The target was a Barwin-related endoglucanase from the fungal family Cordycipitaceae, possibly a single domain of it. The site was a patch of strands and adjoining loops, with aromatic side chains set among glycines and cysteines.

Target sequence: MHFTVFAVFAAAVVHAGHATYFEPNGNAGACGWDISNDVWAVALPPQAWDNGAHCGKGIKIKSNGKTLDGYIADLCAEGCASDQVDLTRGFFQQFSPLSAGKIVVDWSY

Starting nanobody (VHH): QLQLVESGGGLVQAGGSMRLSCAASRNVSSWTMGWHRQAPGKQRELVAKILGILIKYADSVKGRFTISRDNTKNTVYLQMNSLKVEDTAVYYCAAKDFSTGTTYWGQGTQVTVSS

A model of the two together, with the target as the first chain:
Amino acid sequence: MHFTVFAVFAAAVVHAGHATYFEPNGNAGACGWDISNDVWAVALPPQAWDNGAHCGKGIKIKSNGKTLDGYIADLCAEGCASDQVDLTRGFFQQFSPLSAGKIVVDWSY
Amino acid sequence: QLQLVESGGGLVQAGGSMRLSCAASRNVSSWTMGWHRQAPGKQRELVAKILGILIKYADSVKGRFTISRDNTKNTVYLQMNSLKVEDTAVYYCAAKDFSTGTTYWGQGTQVTVSS
Repeated sequence: MHFTVFAVFAAAVVHAGHATYFEPNGNAGACGWDISNDVWAVALPPQAWDNGAHCGKGIKIKSNGKTLDGYIADLCAEGCASDQVDLTRGFFQQFSPLSAGKIVVDWSY
Repeated sequence: QLQLVESGGGLVQAGGSMRLSCAASRNVSSWTMGWHRQAPGKQRELVAKILGILIKYADSVKGRFTISRDNTKNTVYLQMNSLKVEDTAVYYCAAKDFSTGTTYWGQGTQVTVSS
């Protein structure tokens, strides 16, 4: 007699939106940790901030078939739309030249 | 209220290893957890801290100490290798919720490194 265990996994919510870049210059972000420009860090829009509940957690960024893992380190309190994330300069450059300014991404936790 | 309970301290010979544990009384997965230490006559100093994938060590312990956490057990660990007499201190677990700014401290556990 075999017992079948069904693992029920909630589907990850994929957020379709845009990414811009920022230069934290080694300053502390909203999560309280210093952020250099060359790490792969992400600032969340206010709608996704959830009072810092995501601080230090991984986040997947997908653009043009490329998916890379970064981490949540900051809040984009001004200038981010509800579907927009802000990537450190070094992380943005993994997807696009800085001259693009803003790119289409999907992102998920 | 959050309670933090340290364990694993004691007496160890120089060059030896010891592992400290700190169990939190509730979910701390979004909190900065850390270890501080205070030697006699000195100020309490950061040893290591962790938040998600973020880790920072004091320069004096880099390469010898490893912080880790198990969020399913609400527990943070400090693996201490290649111990030196100067590592002798009371080690305190700390937890900080940035949403409130409050830092919670454990009662401390003594680590004594004998030559």

Numbering runs sequentially along each chain, not by an antibody scheme. The site took in target G32, W33, C55, G56 and Y71 on strands, and A30, C31, N51, G52 and A53 in loops. All structures and binding changes here were predicted by computer, not observed.

At the start, binder T32 in CDR1 hydrogen-bonded to target W33, and binder S30 lay against target A53. In CDR2, binder K49, L51 and L54 gathered around W33, with L51 also reaching target C55. Binder I53 and L54 rested on target Y71, and I53 made a backbone-to-backbone hydrogen bond with target G56. In CDR3, binder F98 covered target C31 and G32. Each nanobody mutant was made from, and compared with, the best design so far, called the baseline.

G52F+L54F ranked far below the baseline. In CDR2, binder G52 had grazed target G56, and L54 had touched both target W33 and Y71. The mutant could not be placed reliably. Two new rings may have crowded the loop, or it may have needed glycine's backbone freedom.

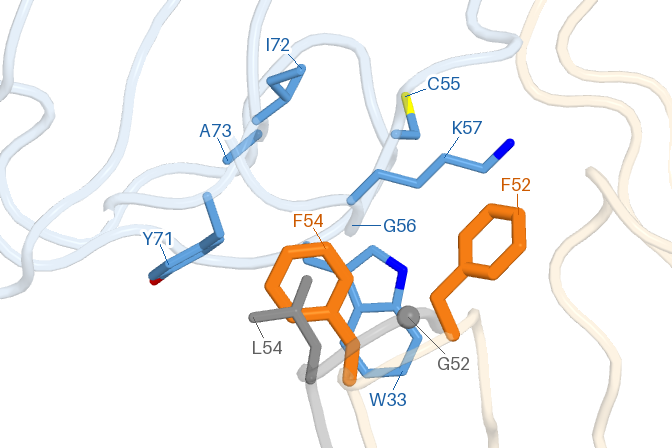
G52F+L54F near target W33, G56 and Y71, with old side chains in gray, new ones in orange and target residues in blue. Here and below, any dashes link polar atoms that lie close in one sampled model; only those that persist from model to model count as bonds in the text.

T32I+I53A underperformed badly in silico. Isoleucine could not make the side-chain hydrogen bond that threonine offered target W33, and alanine removed most of the side chain resting on target Y71. No dependable complex emerged, and the loss could not be pinned on either mutation.

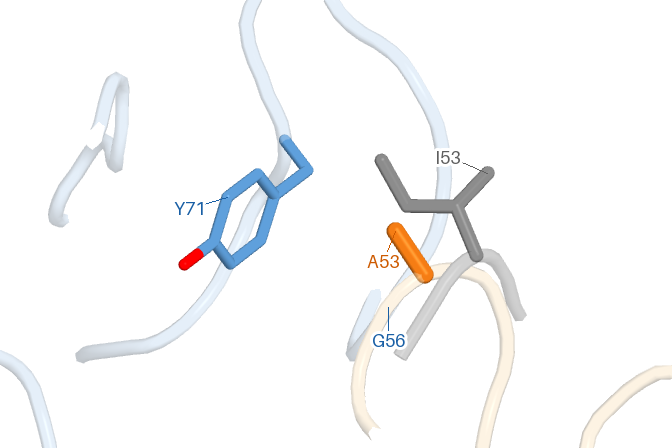
I53A beside target G56 and Y71.

With L51V+I53L, the design ranked much lower. Binder L51 had spanned target W33 and C55, next to the I53 contacts with target G56 and Y71. Both mutations kept the hydrophobic character, yet the binding mode became uncertain, suggesting that length and branching mattered in this part of CDR2.

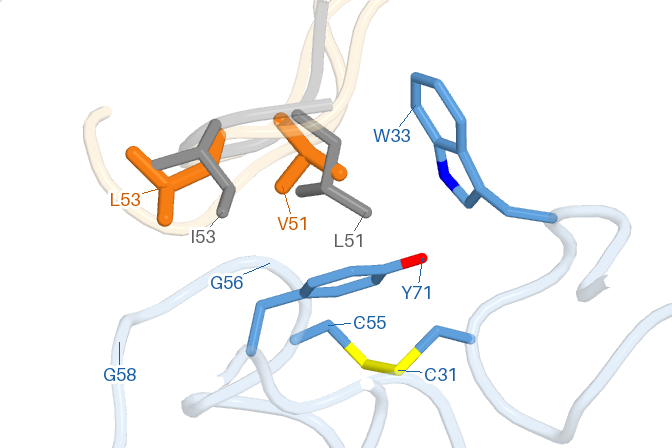
L51V+I53L with target W33, C55, G56 and Y71.

F98V+S99Q outperformed the baseline by a wide margin in silico. In CDR3, valine kept the contact with target C31 and traded target G32 for target G52. Glutamine reached target N51, where serine had found no lasting partner. A compact hydrophobe followed by a longer polar residue may have fitted these loops better, though neither mutation was tested alone. Both were carried forward.

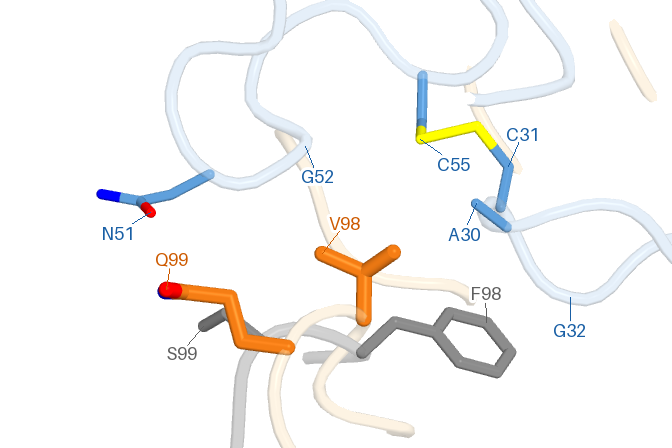
F98V+S99Q among target C31, G32, N51 and G52.

K56S+V98L ranked lower than this new baseline. Serine at binder position 56 in CDR2 still touched target W33, as lysine had. Leucine kept target C31 but met C55 in place of G52, and binder S30 lost its contact with target A53. The longer side chain may have nudged the nanobody out of position.

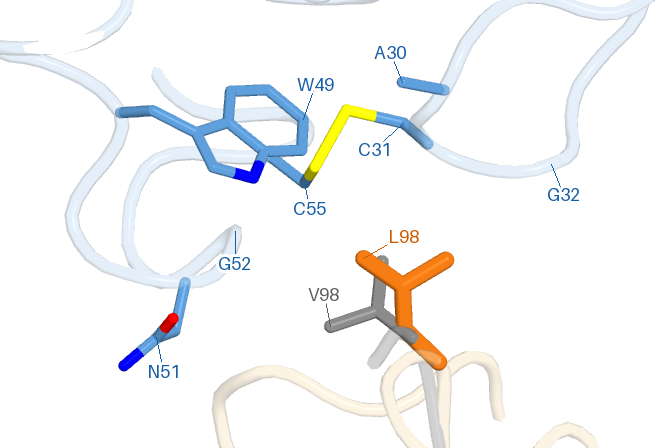
V98L near target C31, G52 and C55.

K49I+L51M fell far down the ranking. Both original CDR2 residues had leaned on target W33, and the mutant had no trustworthy placement. Lysine's flexible hydrocarbon stem can lie along an indole ring, which branched isoleucine may have done poorly, but the methionine could also have been responsible.

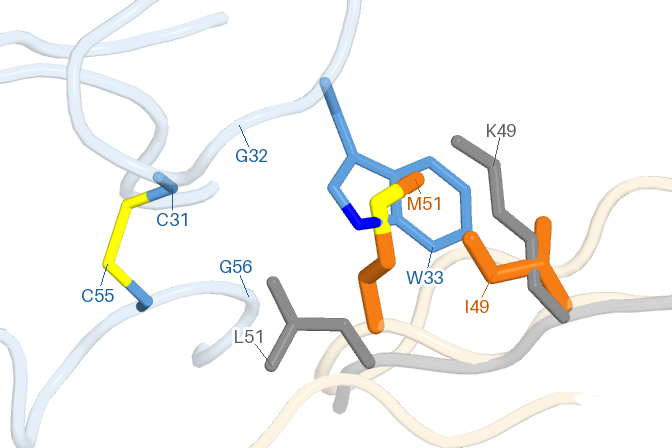
K49I+L51M laid onto the baseline's pose, near target W33 and C55.

S30D+Q99Y underperformed in silico. The aspartate in CDR1 stayed on target A53 and added a salt bridge to target K57, while tyrosine kept the contact with target N51. Binder V98, however, came away from target G52. Exposed salt bridges often barely repay the cost of shedding water, which may be why this one was not enough.

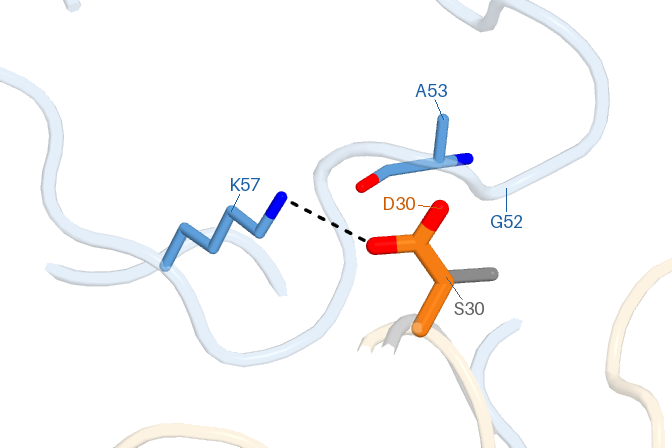
S30D with target G52, A53 and K57.

The CDR2 mutant K49M+I55L ranked below the baseline. Methionine lay against target W33 as lysine had, and binder position 55 only skimmed that ring before and after. The contacts did not explain the drop.

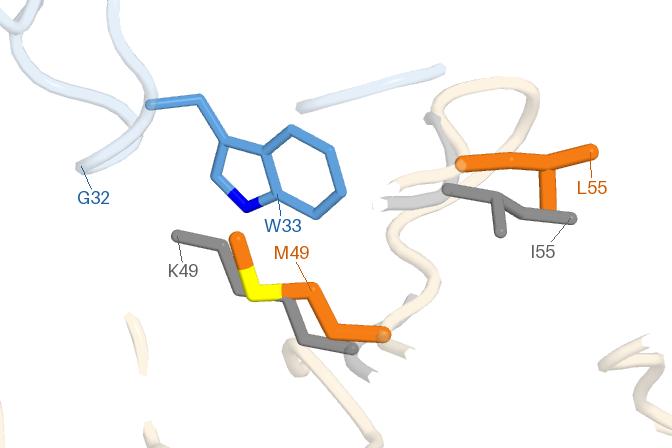
K49M+I55L beside target G32 and W33.

K49L+V98S underperformed severely in silico. The original residues had touched target W33 (from K49) and target C31 and G52 (from V98), and no convincing complex was predicted without them. Leucine may have fitted the tryptophan poorly, and serine offered less nonpolar surface to the cysteine.

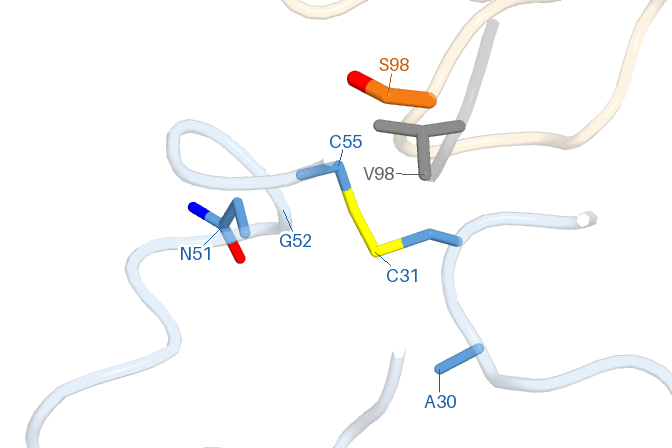
V98S near target C31, N51 and G52.

For V98F+Q99T, the ranking went down. The restored phenylalanine sat on target G52 and C55 and no longer on C31, while threonine scarcely reached target N51. This was consistent with CDR3 needing compactness at 98 and reach at 99.

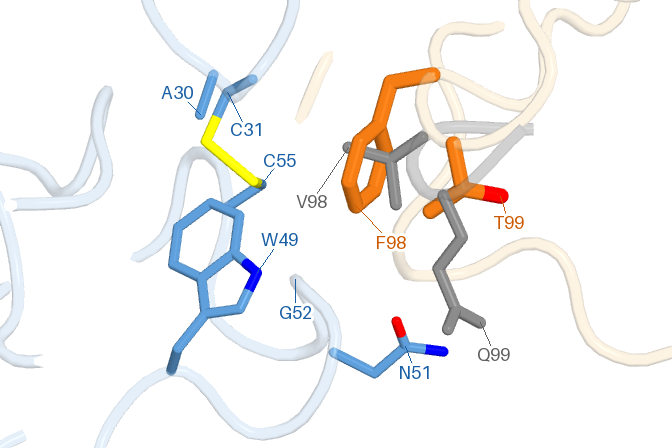
V98F+Q99T with target C31, N51, G52 and C55.

S29N+L51N ranked far lower. Binder S29 in CDR1 had only brushed target K57, whereas L51 had sat against target W33 and C55. The mutant's position was unresolved, but a polar amide in that nonpolar spot seemed the likelier cause.

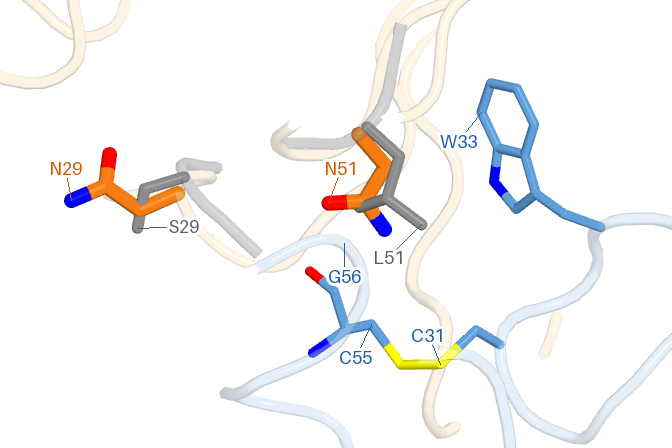
S29N+L51N, shown with target C31, W33, C55 and G56.

In silico, T32I+L51N heavily underperformed the baseline. It altered two neighbours of target W33, removing the threonine hydroxyl and again replacing the leucine, and gave no reliable pose. Sharing L51N with the previous mutant strengthened the suspicion against that mutation without isolating it.

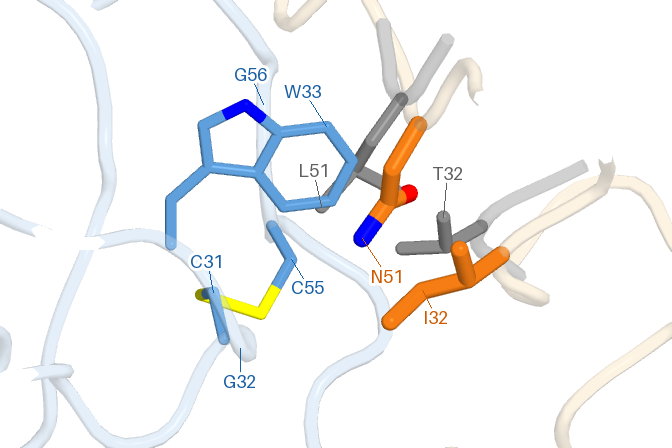
T32I+L51N around target G32, W33 and C55.

L54Y+Q99N dropped steeply in rank. In the baseline, binder L54 nestled among target W33, G56 and Y71, and binder Q99 reached target N51. Where the mutant would sit was unclear. Tyrosine may have been too bulky between the two target rings, and asparagine, one carbon shorter than glutamine, may have fallen short of its partner.

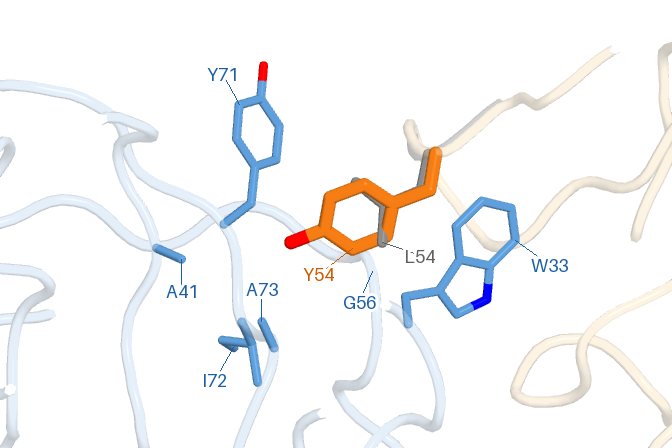
L54Y among target W33, G56 and Y71.

S30T+V98Y ranked a long way below the baseline. Tyrosine lay against target N51 and G52 and hydrogen-bonded to their backbones, but gave up valine's contact with target C31. Threonine retained only a faint touch on target A53. The new hydrogen bonds apparently did not make up for the altered packing.

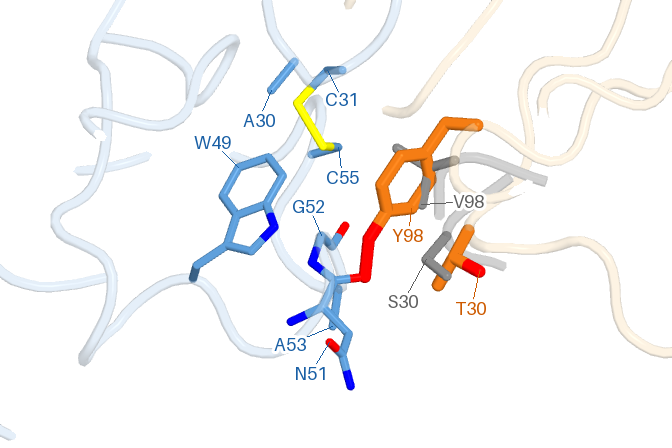
S30T+V98Y with target C31, N51, G52 and A53.

S29D+T32I ranked higher than the baseline. In CDR1, isoleucine lost threonine's hydrogen bond to target W33 but stayed against the ring and also covered target G32. Aspartate had no lasting partner where serine had brushed target K57, and binder V98 lost its contact with target G52. The added nonpolar packing may have outweighed the hydrogen bond, although an indirect effect of the aspartate could not be excluded. The result also suggested that the earlier T32I mutants had suffered mainly from I53A and L51N. S29D and T32I were both carried forward.

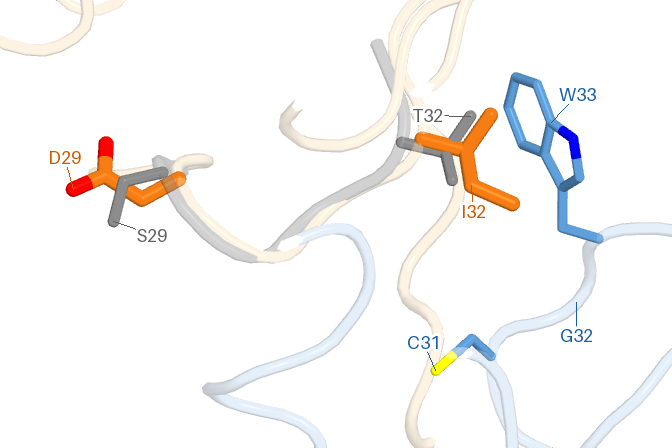
S29D+T32I, shown with target C31, G32 and W33.

Against the updated baseline, S30G+T102E underperformed in silico. Binder S30 had by now only grazed target G52 and A53, and glycine lost even that. Binder position 102 in CDR3 had no persistent contact as either threonine or glutamate. Such small contact changes explained little, though a looser CDR1 or the added charge may have played a part.

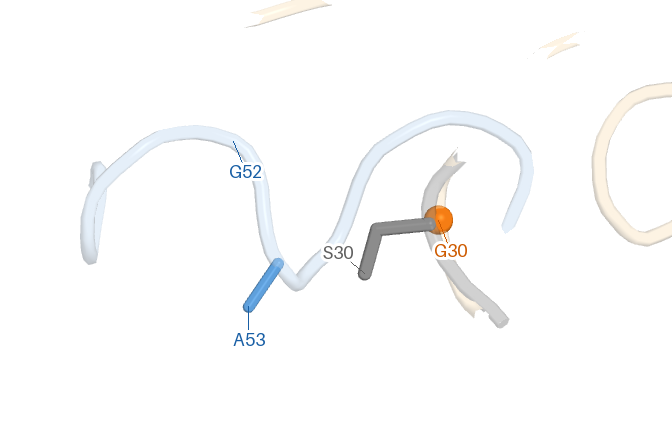
S30G beside target G52 and A53.

K49L+L54G ranked far beneath the baseline. Both original residues had pressed against target W33, with L54 also touching target G56 and Y71, and the mutant could not be positioned with any certainty. Removing the side chain at 54 probably left a gap between the target rings, and leucine may again have been a poor substitute for lysine.

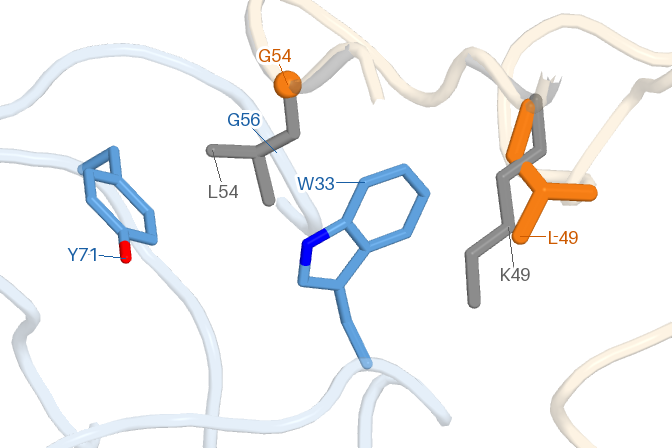
K49L+L54G laid onto the baseline's pose, near target W33, G56 and Y71.

The best design overall was the starting nanobody with S29D+T32I+F98V+S99Q. It ranked far higher than the start, and its interface was predicted with moderate confidence.

Final nanobody: QLQLVESGGGLVQAGGSMRLSCAASRNVDSWIMGWHRQAPGKQRELVAKILGILIKYADSVKGRFTISRDNTKNTVYLQMNSLKVEDTAVYYCAAKDVQTGTTYWGQGTQVTVSS

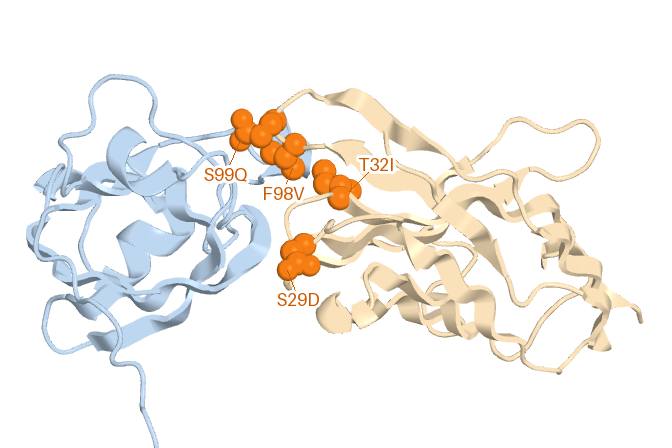
The whole final complex, with the target in pale blue, the binder in pale orange and the side chains of S29D+T32I+F98V+S99Q as orange spheres.

The predictions favored a binder that surrounded target W33, here with I32, K49, L51, L54 and K56. CDR2 carried most of the interface: binder L51 also touched target C55 and G56, binder L54 met target G56 and Y71, and binder I53 rested on Y71 while hydrogen-bonding to the G56 backbone. Every mutant that altered CDR2 ranked lower, even with conservative substitutions. The preferred pattern there was lysine at 49, leucine at 51 and 54, and isoleucine at 53.

In the other loops, the predictions favored an aliphatic side chain at binder 32 over target G32 and W33, a compact hydrophobe such as valine at 98 against target C31, and glutamine at 99 to reach target N51. Because the mutations came in pairs, these preferences remained inferences. The changes to avoid appeared to be hydrophobic replacements at binder 49, a polar residue at 51, rings or glycine at 54, larger or polar residues at 98, and new hydrogen bonds or salt bridges gained at the expense of close packing.